Reshaping a helical minibinder against a DUF4440 protein

A tyrosine lay on one strand of the target, a DUF4440 domain-containing protein from Gammaproteobacteria, among hydrophobic and charged neighbours. Such a residue can offer a partner both a flat ring to lean on and a hydroxyl for hydrogen bonding.

The target sequence was: MDNALEQRLKDIQPLLQELWPALARSLTQAELPALEVLGTAPSHIELRKDVYDQTHALFMEWRSALESYLGHLIVHANGRCYAEFDVLCAHPTKPKWVVEAVTAWGQQGAVKTELRLLPALE

The starting binder, of 65 residues, was: QLREFLARFRSPEELFFYLLDYYRKNIRPVHERFILAGEDGSAVVDAFIEVMGRLMREFREYRRQ

This is the structural model for those sequences.
């Protein structure tokens, strides 16, 4: 792991300590399944060059054991972040599936979460 | 043309997963960009979710014909 990546990861630890519990609380409050990957080592991590301002963002992605996308986090050079995870769950009262996009965004000290229910199958 | 688009799909599941994939590839990056720039991208996501719901309803009507 190169020194720049290690330093960025260290720099954002206070943000991560706020971010992961915020996502977990959002899921719990909505009675959705827990995401076991929150707070774990990502499947992929890199410094990714931002096309528009040429700065480097820290990018992390989580995939299942079957290599299916589970979610990602990006932390921009200005300290703003965006995380999104997909939760596929059974509809509570009908024989169908729903997908929730669980997001968290903002910056250290000011993290917001949103839960967006995508239209159900059926 | 809406009918031509709906005709591409054999089932509501096929359409739903197509739209979910579209969201992940085309809508999420736009929302993410707004957030990272310190702007509010909620309108883009909300608009797509509304369109997605409408397409799912229209597909059910299309299949009834």

All structures and binding effects described here were computed, and none was measured in a laboratory. Each design was made by substituting binder residues in the best sequence so far, called the reference, and was compared with it. The starting binder was the first reference.

Design 1 changed phenylalanine 16 to valine and leucine 36 to threonine. With these in place, the binder was predicted to bind worse. Both substitutions trimmed hydrophobic side chains on its second helix, but neither this design nor the reference could be placed reliably on the target, so no contact explained the loss.

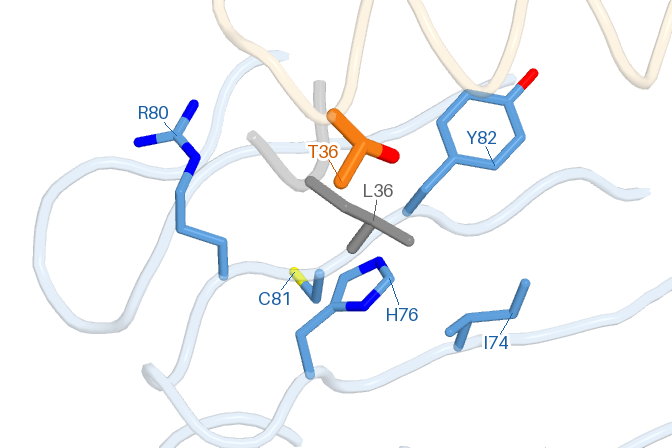
Leucine 36 to threonine near target Ile74, His76 and Tyr82, with the old side chain gray, the new one orange and target residues blue. Here and below, any dashes link polar atoms that lie close in one sampled model; the text follows the consensus of the predictions, so the two can differ.

Design 2 changed arginine 28 to aspartate and isoleucine 49 to valine. The pair made little difference to predicted binding, and the reference stayed. One substitution reversed a charge and the other removed a carbon, but the binding arrangement remained uncertain and revealed little about either position.

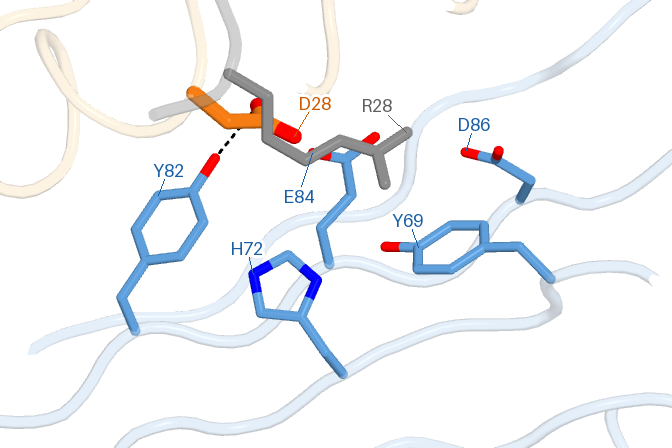
Arginine 28 to aspartate near target Tyr69, Glu84 and Asp86.

Design 3 changed arginine 28 to leucine and glutamate 32 to lysine. The computed effect on binding was negative. The charge pattern shifted along one face of the second helix, although there was still no dependable complex in which to trace the consequences.

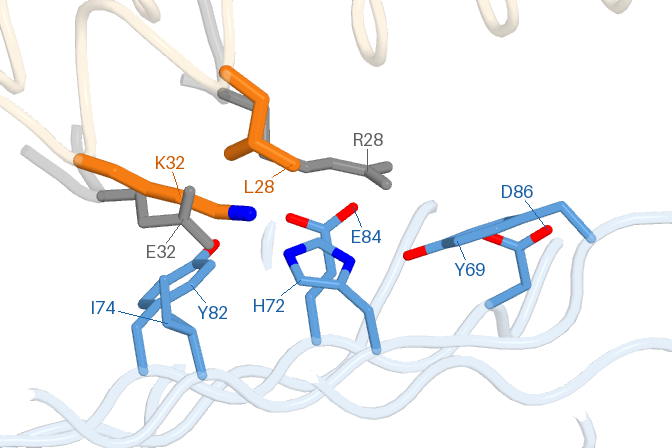
Arginine 28 to leucine and glutamate 32 to lysine near target His72, Tyr82 and Glu84.

Design 4 changed tyrosine 23 to lysine and phenylalanine 34 to lysine. This binder was predicted to bind better and became the reference. A defined complex now emerged, in which Lys23 formed a salt bridge with target Glu84 and lay against target Leu118. Lysine suits such mixed surroundings because its charge sits at the end of a hydrocarbon chain. Binder Lys34 had no lasting target contact, but removing a possibly exposed aromatic ring might also have helped.

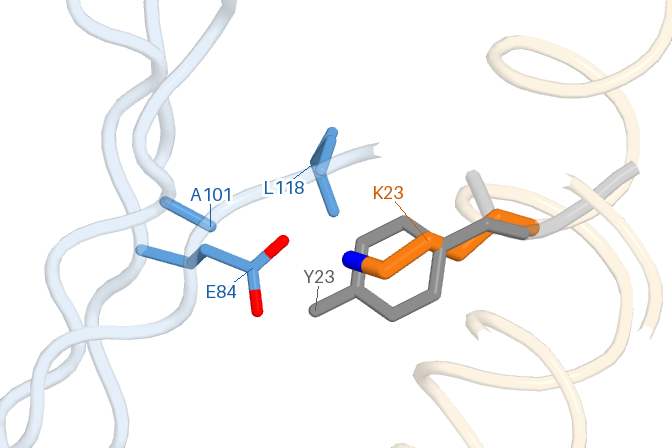
Tyrosine 23 to lysine near target Glu84 and Leu118.

Design 5 changed histidine 31 to arginine and arginine 54 to glutamate. The pair was a predicted gain for binding, and both were kept. Binder His31 had rested on target Tyr82 and hydrogen-bonded to it. The longer Arg31 lost that bond but lay across target Tyr82 and Trp105 and formed a salt bridge with target Glu114, perhaps offsetting its closeness to the target's positive Arg116. Position 54, on the binder's third helix, made no persistent contact before or after, and its share was unknown.

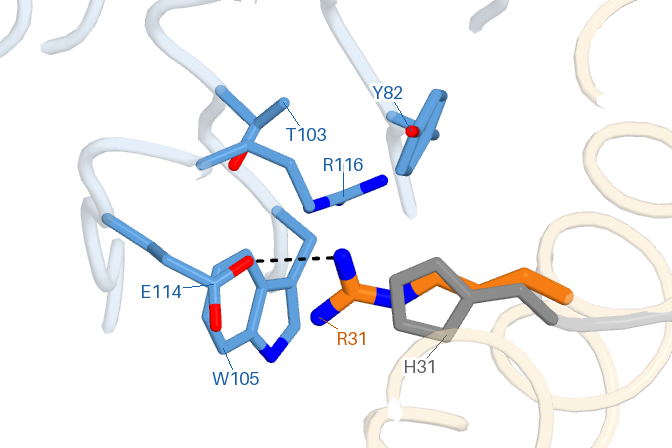
Histidine 31 to arginine near target Tyr82, Trp105, Glu114 and Arg116.

Design 6 changed arginine 31 to lysine and isoleucine 49 to methionine. The modelled effect on binding was strongly negative, and no reliable complex remained. Lysine preserved the charge that had paired with target Glu114 but lacked arginine's flat end group. Methionine replaced a compact, branched side chain that had rested on target Arg116 and Leu118. Either could have disturbed the fit.

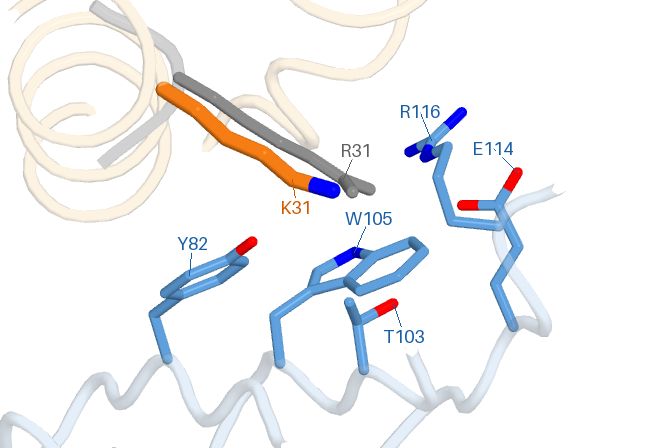
Arginine 31 to lysine near target Tyr82, Trp105 and Glu114.

Design 7 changed lysine 23 to arginine, arginine 31 to lysine and isoleucine 35 to glutamate. With all three, the binder was predicted to bind far worse. In the reference, Lys23 had by now paired with target Glu100, while binder Arg31 and Ile35 shared the rings of target Tyr82 and Trp105. The new design could not be placed with confidence, leaving the cause unresolved.

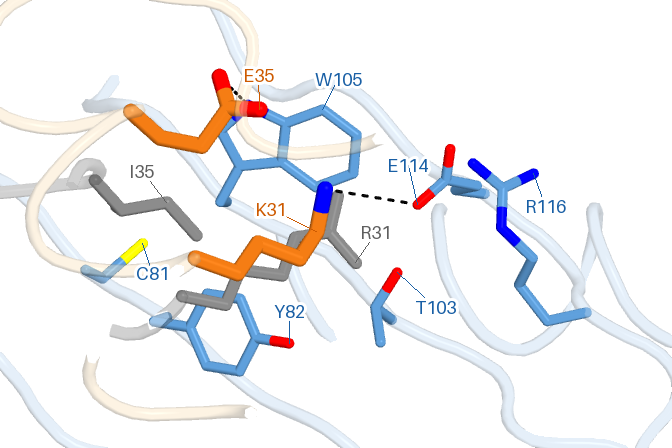
Arginine 31 to lysine and isoleucine 35 to glutamate near target Tyr82, Trp105 and Glu114.

Design 8 changed phenylalanine 17 to arginine and isoleucine 35 to glutamate. Together they were a computed gain for binding and gave the new reference. Like the isoleucine, Glu35 lay against target Tyr82 and Trp105, but it added a hydrogen bond to the tryptophan, whose ring NH is a natural partner for a carboxylate. Binder Glu32 and Leu36 also settled against target Ile74, although binder Arg24 lost a salt bridge to target Asp86. Position 17 stayed off the interface, so any contribution from it was probably indirect.

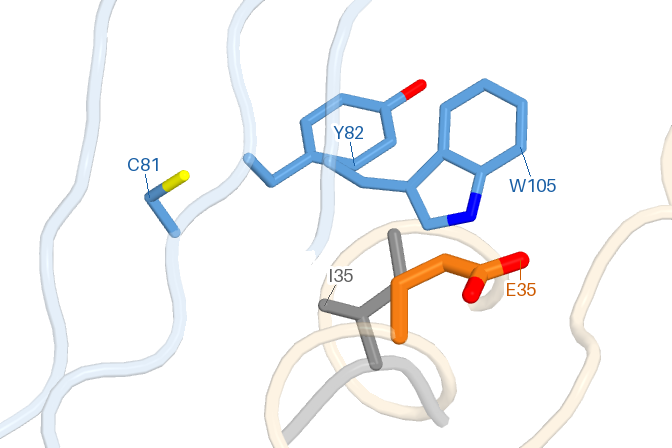
Isoleucine 35 to glutamate near target Cys81, Tyr82 and Trp105.

Design 9 changed arginine 28 to histidine, arginine 33 to glutamine and leucine 36 to tyrosine. The predicted effect on binding was strongly negative. Neutral Gln33 gave up the salt bridge to target Asp50 and only grazed target Tyr52. The bulkier Tyr36 left the leucine's patch on target Ile74, Cys81 and Tyr82 for target Tyr52, His76, Asn78 and Arg80. Binder His28 hydrogen-bonded to target Glu84 instead of Tyr69. The new contacts apparently did not repay those surrendered.

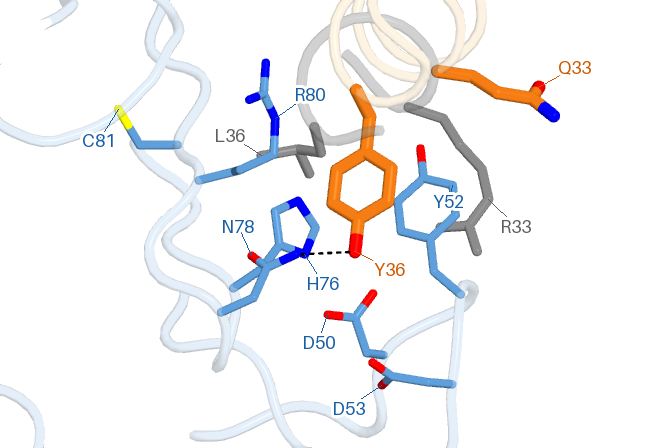
Leucine 36 to tyrosine and arginine 33 to glutamine near target Asp50, Tyr52 and His76.

Design 10 changed lysine 23 to tyrosine, arginine 31 to lysine and lysine 34 to arginine. The resulting binder was predicted to bind better, and all three were carried forward. The restored Tyr23 lost the salt bridge to target Glu100 but still lay against it, and a hydrogen bond and packing with target Arg116 replaced a meeting of positive charges. Binder Lys31 touched target Tyr82 and Trp105 without bridging to Glu114, while binder Arg34 made no stable contact. Nearby, binder Arg24 gained salt bridges to target Asp86 and Glu100.

Relief of repulsion was a plausible reason for the gain, though no substitution was tested alone. The result also showed why combinations need cautious reading: Lys31 had appeared in two large losses, and the discarded Lys23 had arrived with a gain.

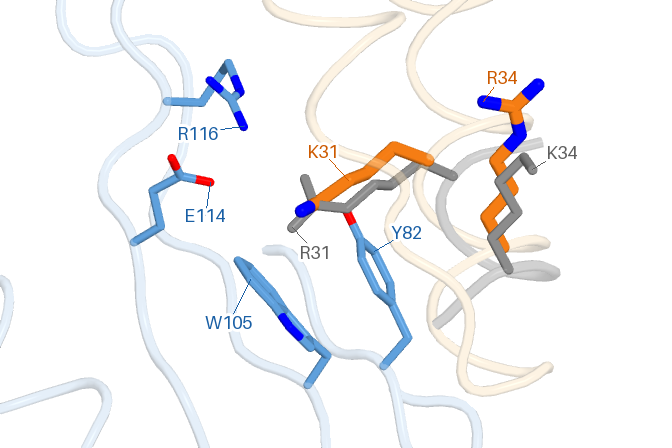
Arginine 31 to lysine and lysine 34 to arginine, with target Tyr82, Trp105, Glu114 and Arg116.

Design 11 changed phenylalanine 16 to isoleucine and glutamate 32 to tyrosine. The pair was a large predicted loss for binding and left the complex undefined. Binder Phe16 had covered target Val98 and Leu121, and binder Glu32 had hydrogen-bonded to target His72 while lying on Ile74 and Tyr82. Isoleucine may have lacked the ring's reach, or tyrosine may have fitted poorly in the glutamate's place.

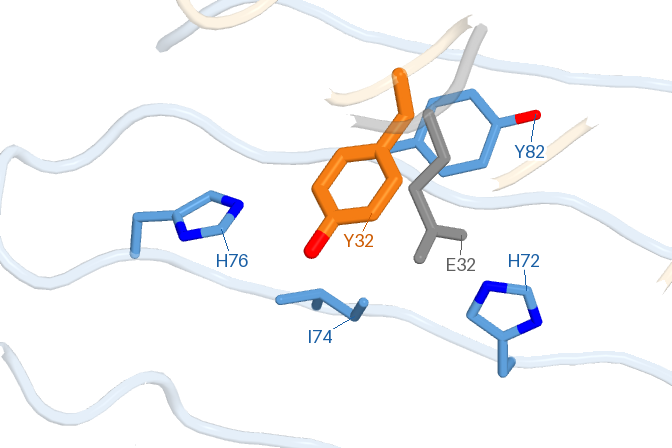
Glutamate 32 to tyrosine near target His72, Ile74 and Tyr82.

Design 12 changed lysine 31 to phenylalanine, glutamate 35 to aspartate and glycine 53 to alanine. The computed effect on binding was strongly negative, with no trustworthy placement. Aspartate, one carbon shorter than glutamate, might have fallen short of target Trp105. Alternatively, the rigid phenylalanine might have crowded the target's rings, or alanine's methyl group intruded where glycine had just brushed target Pro119.

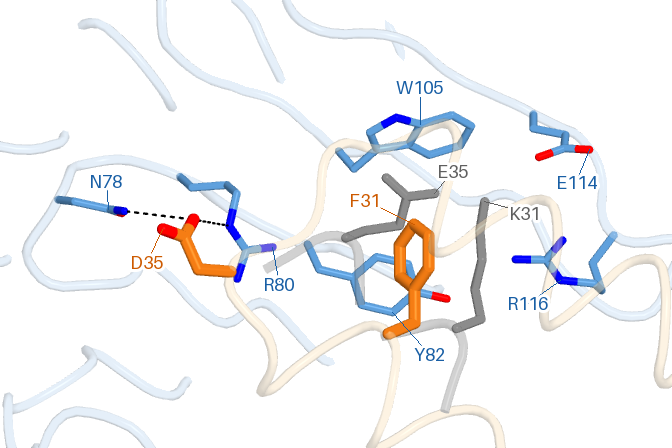
Lysine 31 to phenylalanine and glutamate 35 to aspartate near target Tyr82, Trp105 and Arg116.

Design 13 changed glutamate 35 to histidine and leucine 36 to asparagine. With these in place, the binder was expected to bind far worse. Its His35 still touched target Tyr82 and Trp105 but lacked the hydrogen bond. Polar Asn36 bonded to target His76 and abandoned target Ile74, Cys81 and Tyr82. Binder Arg33 also lost target Asp50, and a new salt bridge between binder Lys31 and target Glu114 was evidently too little compensation.

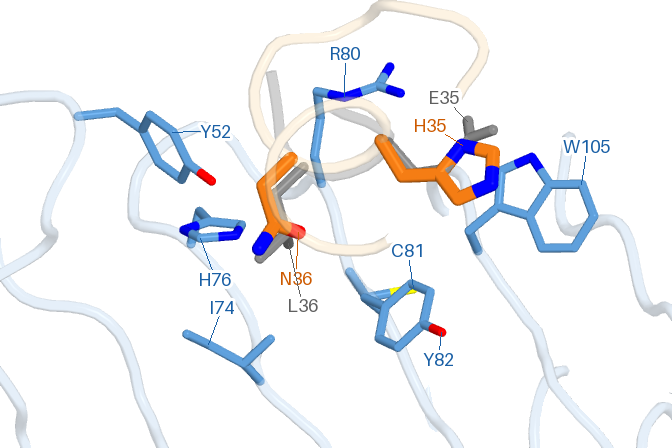
Leucine 36 to asparagine and glutamate 35 to histidine near target Ile74, His76, Tyr82 and Trp105.

Design 14 changed tyrosine 23 to aspartate and arginine 60 to tyrosine. This was a large loss for modelled binding. Binder Asp23 formed a salt bridge with target Arg116 but sat near the negative target Glu100, mirroring the earlier difficulty with lysine. Between opposite charges, a neutral side chain seemed the better compromise. Binder Tyr60 also exchanged a salt bridge with target Glu122 for a hydrogen bond to its backbone, which may have added to the cost.

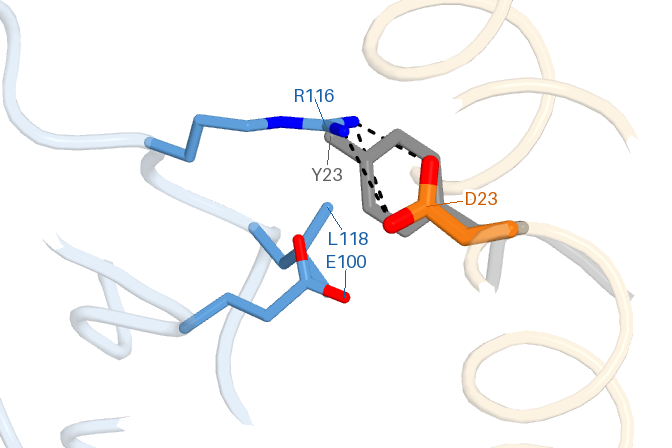
Tyrosine 23 to aspartate near target Glu100, Arg116 and Leu118.

Design 15 changed tyrosine 23 to glutamate and glutamate 35 to aspartate. The predicted effect on binding was strongly negative, and the binder's position became uncertain. Repulsion from target Glu100 and a weakened hydrogen bond to target Trp105 were both reasonable explanations, inferred only from the reference.

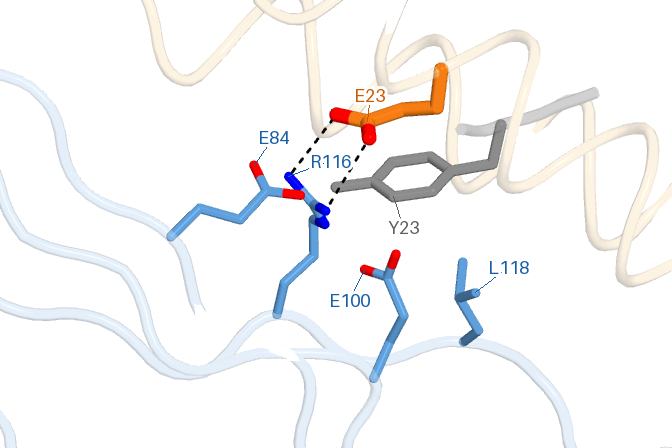
Tyrosine 23 to glutamate near target Glu84, Glu100 and Arg116.

Design 16 changed phenylalanine 16 to valine, leucine 20 to serine and arginine 33 to asparagine. So altered, the binder was predicted to bind far worse and had no settled orientation. Its Leu20 had rested on target Leu88 and Glu100, one helical turn from its Phe16. Shrinking both probably removed hydrophobic cover, while asparagine could not supply the charge that had paired with target Asp50.

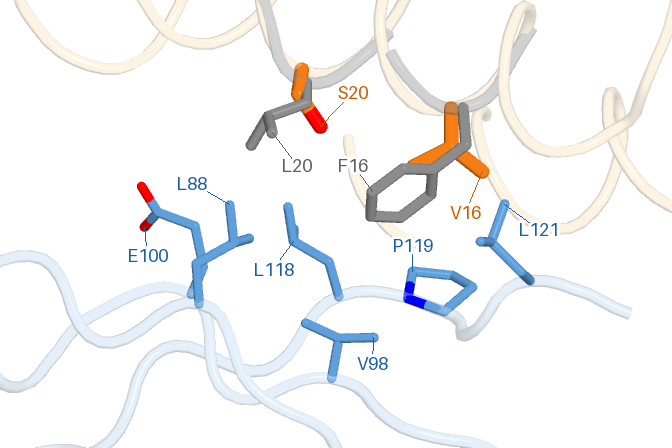
Phenylalanine 16 to valine and leucine 20 to serine, overlaid on the reference pose near target Leu88, Val98 and Leu121.

Design 17 changed leucine 20 to phenylalanine and glutamate 32 to valine. The pair was a large computed loss for binding, again without a reliable complex. Phenylalanine remained hydrophobic but may have been too bulky beside target Leu88, and valine's side chain could not hydrogen-bond to target His72.

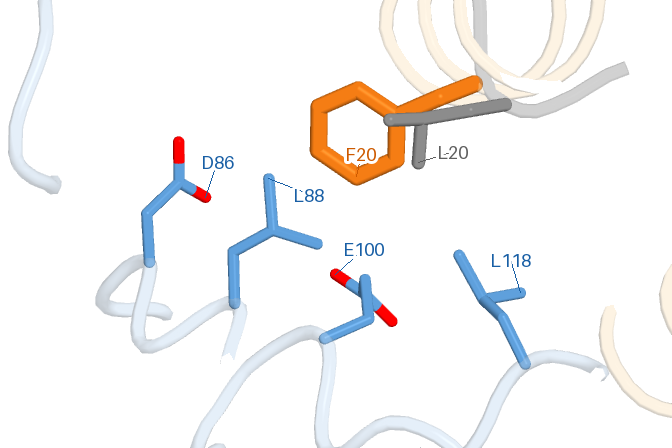
Leucine 20 to phenylalanine near target Asp86, Leu88 and Glu100.

Design 18 changed leucine 20 to arginine, arginine 33 to asparagine and alanine 37 to glutamate. The modelled effect on binding was strongly negative, and new contacts could not be assigned. Arginine might have paired with target Glu100, but it also brought charge toward target Leu88. Meanwhile, target Asp50 lost its partner, and a long acid replaced the alanine that had skimmed target Arg80.

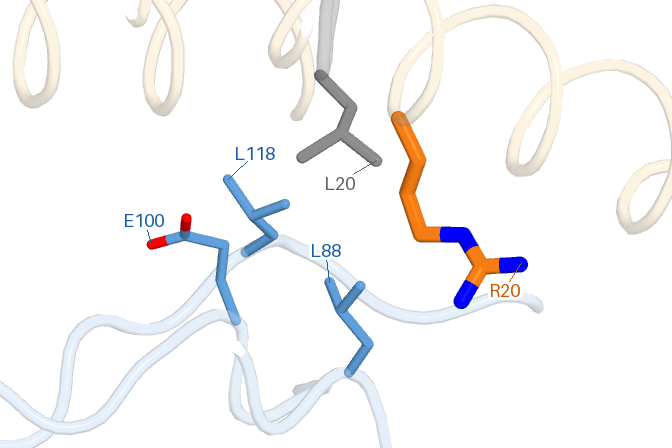
Leucine 20 to arginine near target Leu88, Glu100 and Leu118.

Design 19 changed arginine 24 to tryptophan, arginine 28 to lysine and glutamate 32 to leucine. With these substitutions, the binder was predicted to bind far worse and could not be positioned reliably. Both arginines had formed salt bridges with target Asp86 and Glu100, and Arg28 had also reached target Glu84. Tryptophan removed a charge, lysine offered fewer hydrogen-bond donors, and leucine could not bond to target His72, so several losses may have combined.

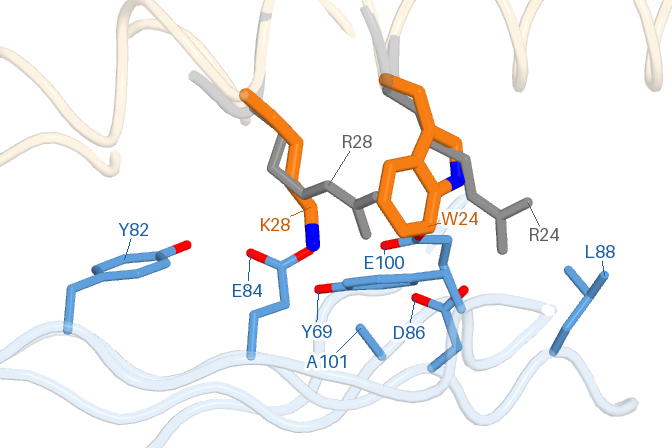
Arginine 28 to lysine and arginine 24 to tryptophan, overlaid on the reference pose near target Glu84, Asp86 and Glu100.

The best overall was design 10, with the sequence: QLREFLARFRSPEELFRYLLDYYRKNIRPVKERRELAGEDGSAVVDAFIEVMGELMREFREYRRQ

It was predicted to bind far better than the starting binder, through a confidently modelled interface. Its net substitutions were phenylalanine 17 to arginine, histidine 31 to lysine, phenylalanine 34 to arginine, isoleucine 35 to glutamate and arginine 54 to glutamate.

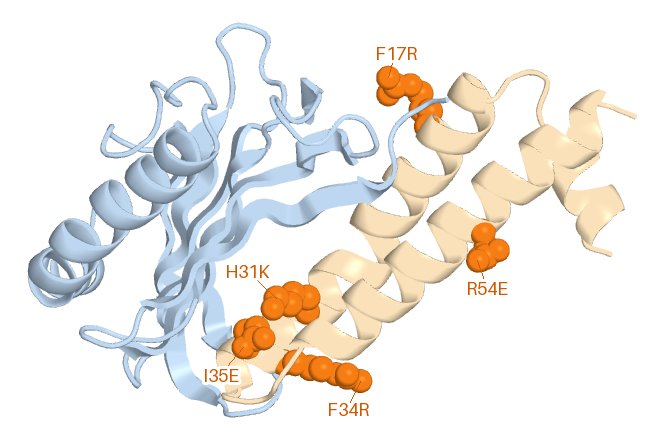
The whole final complex, with the target pale blue, the binder pale orange and side chains differing from the start as orange spheres.

The predictions favored a binder whose second helix matched the target's changing chemistry turn by turn. Hydrophobic Phe16, Leu20 and Leu36 met the patches around target Val98, Leu88 and Ile74, respectively. Binder Arg24 and Arg28 answered target Glu84, Asp86 and Glu100, and binder Arg33 paired with target Asp50. Neutral Tyr23 fitted between target Glu100 and Arg116. Around target Tyr82, the favored binder residues had long stems and polar tips: lysine or arginine at 31, depending on context, and glutamates at 32 and 35 for hydrogen bonds to target His72 and Trp105. On the third helix, Val45, Ile49, Met52 and Met56 laid a hydrophobic strip along the target's C-terminal stretch, and Arg60 paired with target Glu122.

The predictions disfavored designs that put an acid at binder position 23, shortened Glu35, replaced Glu32, removed the salt-bridging arginines, or altered the size or polarity of Phe16, Leu20 or Leu36. Each of these substitutions came with others, so the warnings applied most firmly to the combinations tried.